Side-chain variants of a minibinder against HsaB

The target was HsaB, the reductase subunit of a putative flavin-dependent monooxygenase from Mesorhizobium.

Target sequence: MNVPLVGTSAHAPFAAGRDLFKTVSSHWPSGVAVITATADDKSLHGLTMSAVIALSLDPMQYLISVDKTSNTLPVLKATRRFCINFLSSRQQDVCMLFASKAADKFASVSHRISDTGLPLIEGAVSHIVCDVNSVISSGDHEIMIGDVRDIEHAGGDPLIHFKRSFHTVQPG

Starting binder sequence: NILKDIIEKRIKELYAELQEVYQALHPDIFLTGEDYDEVLPVAIKIIYLQRVLREGTDKNEEAVIEWLKKNQ

Predicted structure:
């Protein structure tokens, strides 16, 4: 009579619904960022990311979620410093460059270097420099919580990702 | 400047093409990896033309015109 109802089956993944998961999740609109880092050998790295959240005001923190297969993740973990570059509506090309495995991405993109050696992508809406506070592994991603060290805000219209498409905002 | 206007028009066309190629991949919702190489050829064309606009069209006008002819 004592069949475990929860402990053996309650955590089964909803694997058959992967396409629905992607569809539903794409209806939550987001900005788009490029996360940049500098390796110990001074090489510049970066990846496109939509999974960016303003986490805390006191202390000021951002959260990013990085695919475990990313070529940039080892650099982020080793150096524990990154910049969040919020992309403008004119930067879909930059978005796709950093969403690829292209060699030498930084040769194609106008950037400058921060006081702490991080690439700052020119034309971005904002730059947020962070030191990694903690790293949390979950599923196929690693969550990194960054303590904010510096912020630059240029403004402009943001790049928006919604329903697997790129948009801009129109003033109301 | 006629060349600037041609470049701006071409960039708009390339953004539309970029959107089409991206959508055809049935993309992941996360944008947290580096899995979109198929869009790169379109993105690189946009990057080049944006750089031309930023640096001024008068520096390499003949090369830009030739590039536009080859990359229609």
């Amino acid at each position: 009579m004592n069949v475990p109802l929860v402990g053996t089956s309650a955590h089964a993944p909803f694997a058959a619904g992967r396409d629905l998961f992607k569809t539903v999740s794409s209806h939550w609109p987001s900005g788009v960022a490029v996360i940049t880092a500098t390796a110990d050998d001074k090489s510049l790295h970066g990846l496109t990311m939509s999974a960016v959240i303003a986490l805390s005001l006191d202390p000021m923190q951002y959260l990013i979620s990085v695919d475990k297969t990313s070529n940039t993740l080892p650099v982020l973990k080793a150096t524990r410093r990154f910049c969040i570059n919020f992309l403008s509506s004119r930067q879909q090309d930059v978005c796709m460059l950093f969403a690829s495995k292209a060699a030498d991405k930084f040769a194609s993109v106008s950037h400058r270097i921060s006081d702490t050696g991080l690439p700052l992508i020119e034309g971005a809406v904002s730059h947020i420099v962070c030191d990694v506070n903690s790293v949390i592994s979950s599923g196929d991603h690693e969550i990194m919580i960054g303590d904010v060290r510096d912020i630059e805000h240029a403004g402009g219209d943001p790049l928006i990702h919604f329903k697997r498409s790129f948009h801009t905002v129109q003033p109301g | 400047n006629i060349l600037k206007d041609i470049i701006e028009k071409r960039i708009k066309e390339l953004y539309a093409e970029l959107q089409e190629v991206y959508q055809a991949l049935h993309p992941d919702i996360f944008l947290t990896g580096e899995d979109y190489d198929e869009v790169l050829p379109v993105a690189i064309k946009i990057i080049y033309l944006q750089r031309v606009l930023r640096e001024g069209t008068d520096k390499n006008e003949e090369a830009v015109i030739e590039w536009l002819k080859k990359n229609q």

Every structure and effect on binding reported here was computed rather than measured.

(1) In silico, K12E raised affinity for the target. Neither lysine nor glutamate at this site in the binder's first helix made a steady target contact in these models, so the contacts did not explain the gain. The variant became the parent sequence for the next swap.

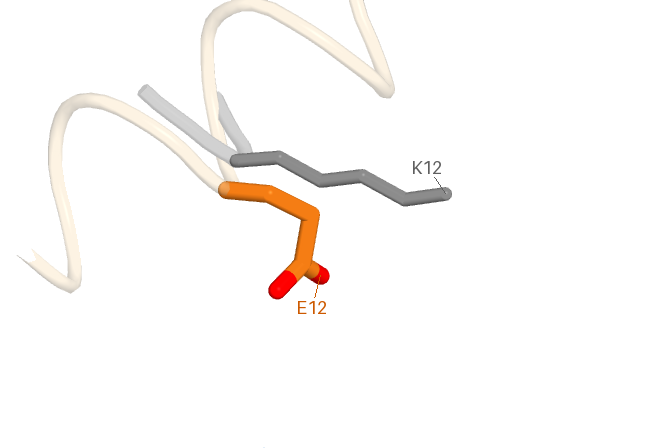
K12E, with the old side chain gray and the new one orange; target residues, otherwise blue, are too distant to be drawn. In every panel, a dashed line is a polar contact in that particular model; the discussion ignores those that don't recur across predictions.

(2) For the I47V variant, predicted binding was greatly diminished. In the binder's second helix, I47 had rested against target D93, L97 and S108, whereas valine could not be placed reliably. Valine is one carbon shorter and may have lacked the reach for this surface. I47 was retained.

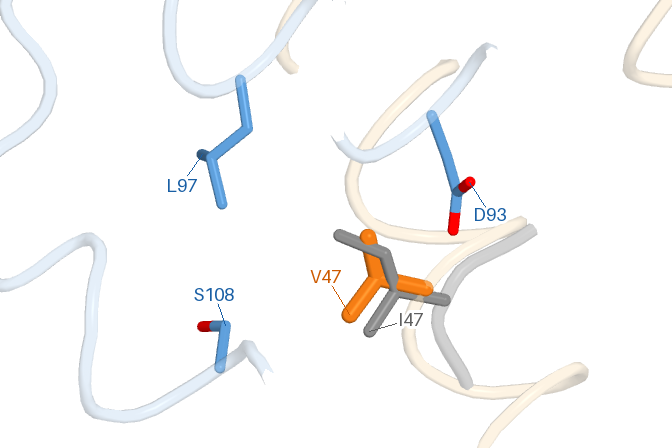
I47V beside target D93, L97 and S108.

(3) Introducing I44Y gave tighter modelled binding. Isoleucine at this second-helix position had no steady partner, but tyrosine reached target L97, suggesting that the larger ring usefully covered a nonpolar patch. Binder Q50 also gained a hydrogen bond to the backbone of target R90, although binder P27, L40 and I47 lost some packing. The swap was carried forward.

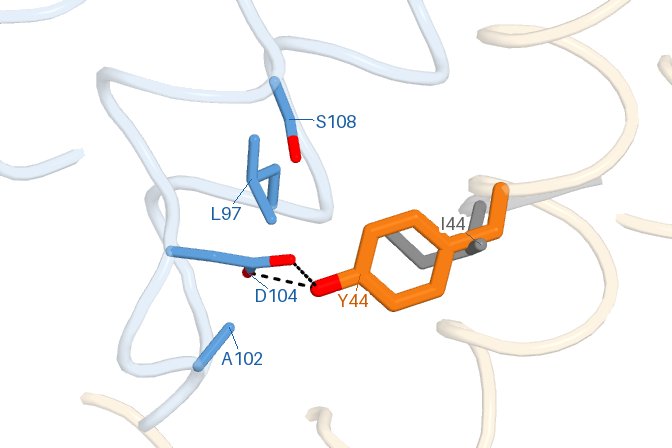
I44Y with target L97, A102, D104 and S108.

(4) With P27Q, predicted binding stayed about level. Proline and glutamine alike only grazed target R164 from the binder's loop, so this side chain probably contributed little. Nearby, binder Y22 gained packing against target H161 and R164, while binder Q23 lost its hydrogen bond to the latter's backbone. The parent sequence kept proline.

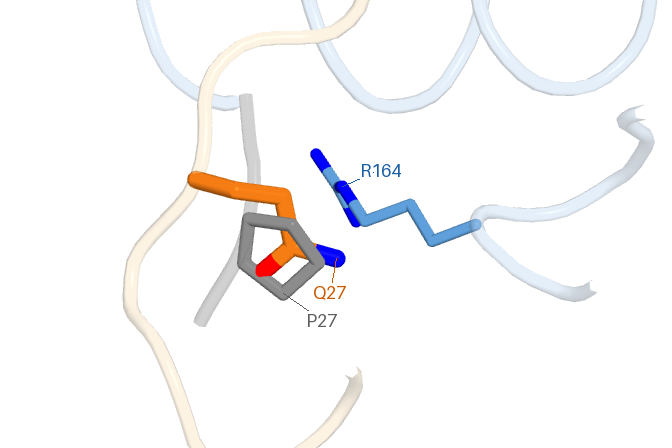
P27Q near target R164.

(5) The paired swap H26D/D35N raised computed affinity. In the binder's loop, D26 brushed target R164, where histidine had made no steady contact. Binder N35 kept the backbone hydrogen bond with target A99 but, being neutral, gave up the salt bridge to target K101. The backbone of binder I29 also gained a hydrogen bond to target S50. Neither swap could be credited alone, and both entered the parent sequence.

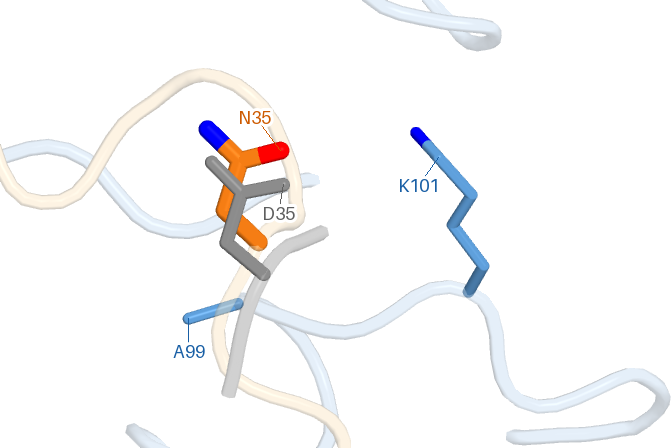
D35N with target A99 and K101.

(6) The Q19Y variant showed sharply diminished binding in the prediction. Glutamine in the binder's first helix had lain against target F166 and hydrogen-bonded to its backbone. Tyrosine did neither and merely skimmed target S165. A slender, flexible amide could apparently reach a backbone group that the rigid ring could not, and Q19 stayed.

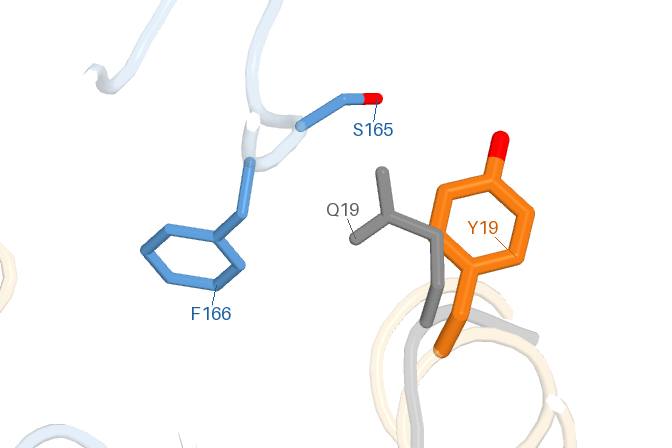
Q19Y beside target S165 and F166.

(7) When Y22F was introduced, modelled binding loosened. The ring, on the binder's first helix, still sat against target M96 and F166, but without its hydroxyl it could not hydrogen-bond to target H161. Binder L31 also lost contact with target F166. The missing polar bond was a likely part of the cost, and tyrosine was retained.

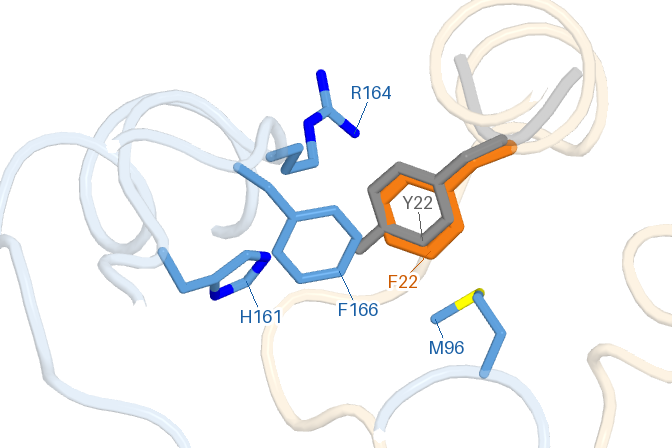
Y22F among target M96, H161, R164 and F166.

(8) For Q23E/I29P, computed binding held roughly steady. On the binder's first helix, E23 kept the hydrogen bond to target S165 but lost that to the backbone of target R164. In the loop, binder P29 still met target K22, S25 and S50 but no longer S26, while binder D26 gained a salt bridge and hydrogen bond to target K22. Gains may have offset losses; neither swap was adopted.

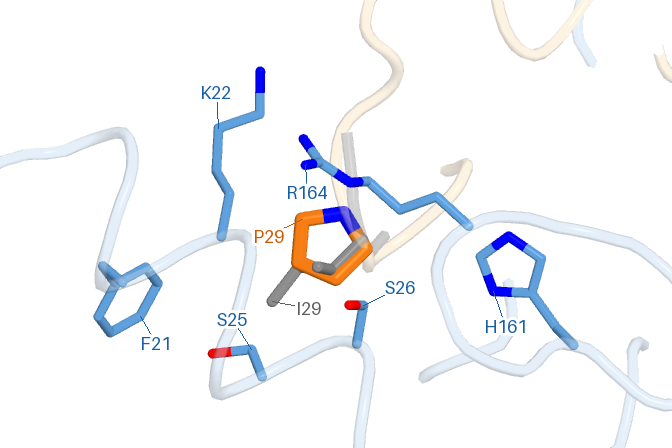
I29P with target F21, K22, S25, S26, H161 and R164.

(9) In the calculations, Y22R lowered affinity severely. Arginine preserved the packing against target M96 and F166 and the hydrogen bond to target H161, and even bonded to the backbone of target R164, although binder Y15 and I29 lost contacts. A flexible cation was plausibly a poor substitute for a ring on a partly nonpolar surface beside another arginine. The parent sequence was unchanged.

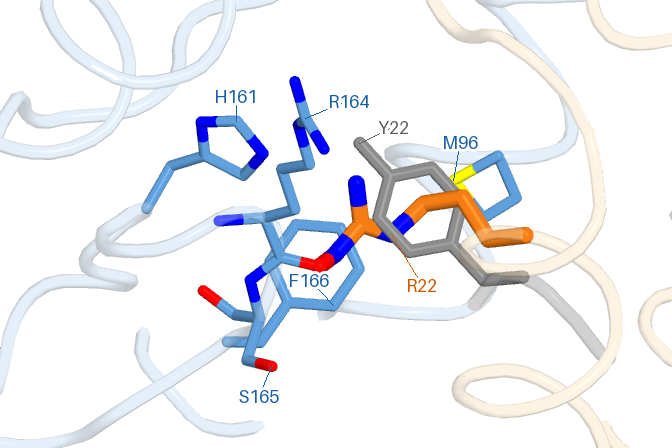
Y22R among target M96, H161, R164, S165 and F166.

(10) In the G33Y/Y44E variant, predicted binding was greatly reduced. Glycine in the binder's loop had only lightly met target D67 and K101, and tyrosine now pressed against D67. Binder E44 lost the contact its predecessor made with target L97. Either uncovering that leucine or crowding the loop could have been responsible, and both swaps were set aside.

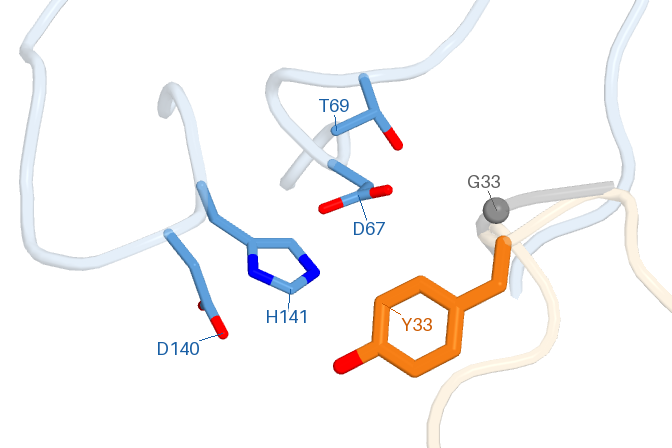
G33Y with target D67, T69, D140 and H141.

(11) Introducing L31M left modelled binding essentially steady. Methionine in the binder's loop kept leucine's contacts with target T48, H161 and F166, and exchanged target V32 for C95. The pocket seemed to accept either of these similarly sized hydrophobic side chains. Leucine remained in the parent sequence.

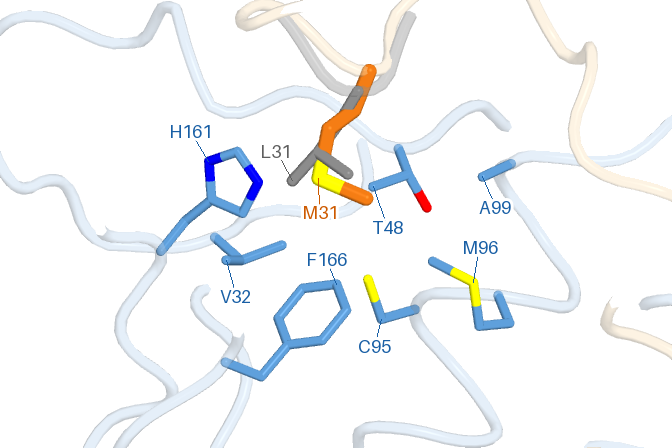
L31M among target V32, T48, C95, M96, A99, H161 and F166.

(12) With Y44K, predicted binding went down. Lysine traded the packing against target L97 for a salt bridge with target D104, and several contacts shifted elsewhere. Exposed salt bridges compete with water and often yield little, which may be why this one did not make up for the ring. Y44 was kept.

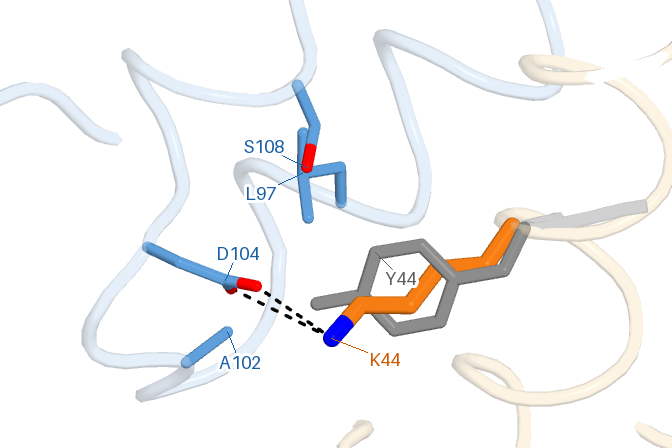
Y44K with target L97, A102, D104 and S108.

(13) In silico, E12R scarcely altered affinity. In the model of the current parent sequence, binder E12 formed a salt bridge with target R90, whereas arginine found no steady partner. Since reversing the charge made so little difference, that bridge was an unlikely explanation for the earlier gain from K12E. Glutamate stayed.

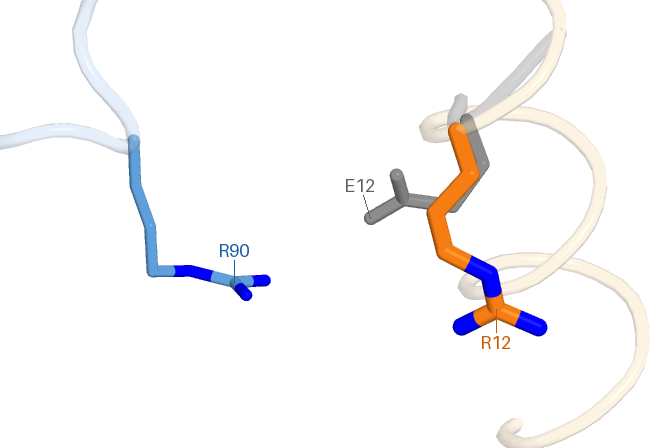
E12R near target R90.

(14) For the V39I variant, computed binding was diminished. Both side chains, on the binder's second helix, lay against target M96, so the contacts offered no explanation. The extra carbon may have crowded an already snug fit. Valine was retained.

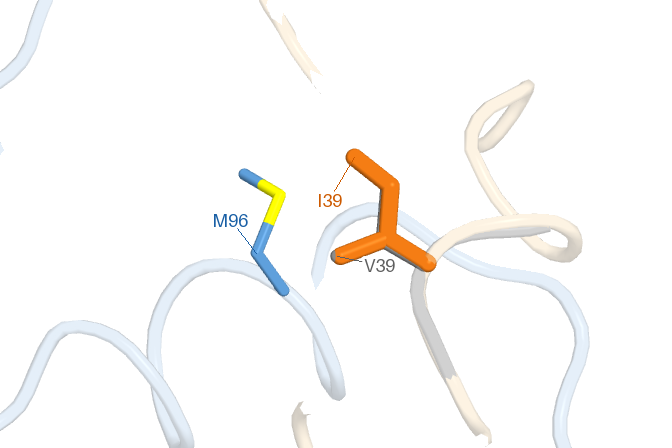
V39I beside target M96.

(15) When I29G was introduced, predicted binding tightened. Isoleucine in the binder's loop had leaned on target K22, S25 and S26, with a backbone hydrogen bond to target S50. Glycine instead bonded backbone to backbone with target S26. Binder D28 gained a salt bridge to target K22, and binder Y22 and L31 reached target R164 and M49, respectively. Removing the side chain probably let the loop settle more favorably, and the swap was kept.

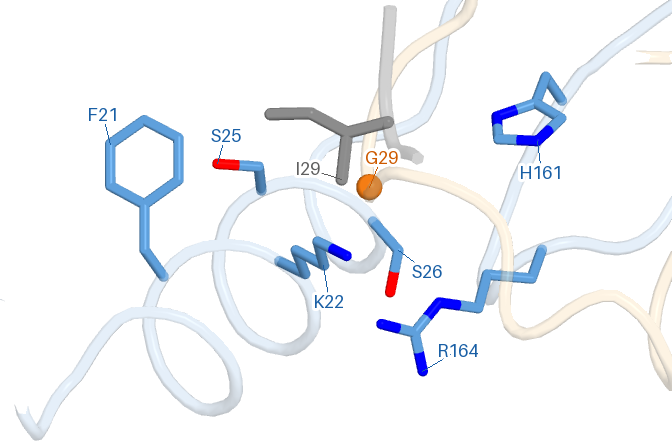
I29G with target F21, K22, S25, S26, H161 and R164.

The best variant overall carried K12E/H26D/I29G/D35N/I44Y. It was predicted to bind far better than the starting sequence, and its interface was modelled with confidence.

Final binder sequence: NILKDIIEKRIEELYAELQEVYQALDPDGFLTGENYDEVLPVAYKIIYLQRVLREGTDKNEEAVIEWLKKNQ

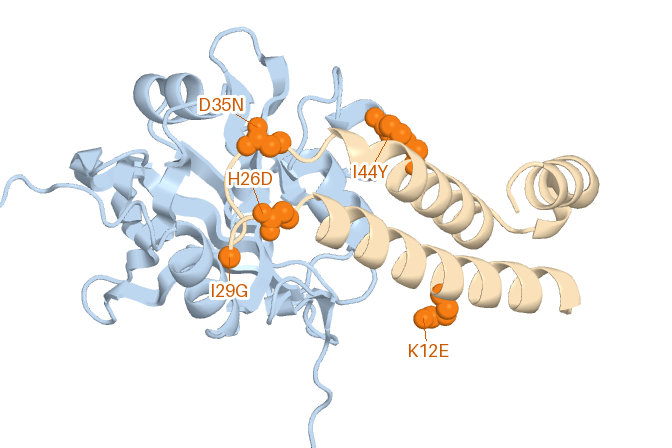
The final complex, with the target pale blue, the binder pale orange and the side chains that differ from the start as orange spheres.

Taken together, the predictions favored a binder that covered target M96, L97 and F166 with closely fitted side chains and supplied hydrogen bonds around them. On the binder's first helix, this meant glutamine at 19, to reach the backbone of target F166, and tyrosine at 22, offering both a ring and a hydroxyl for target H161. On the second helix, it meant valine at 39 against target M96, tyrosine at 44 over target L97, and isoleucine at 47 against target D93 and S108.

In the binder's loop, the predictions favored glycine at 29, leucine or methionine at 31, and D26 with N35, tested only as a pair. Binder position 27 accepted proline or glutamine, and position 12, in the first helix, glutamate or arginine. The changes to avoid, by the same predictions, were a bulky ring at 19, loss of the hydroxyl or ring at 22, a larger side chain at 39, a shorter one at 47, and a charged residue in place of tyrosine at 44.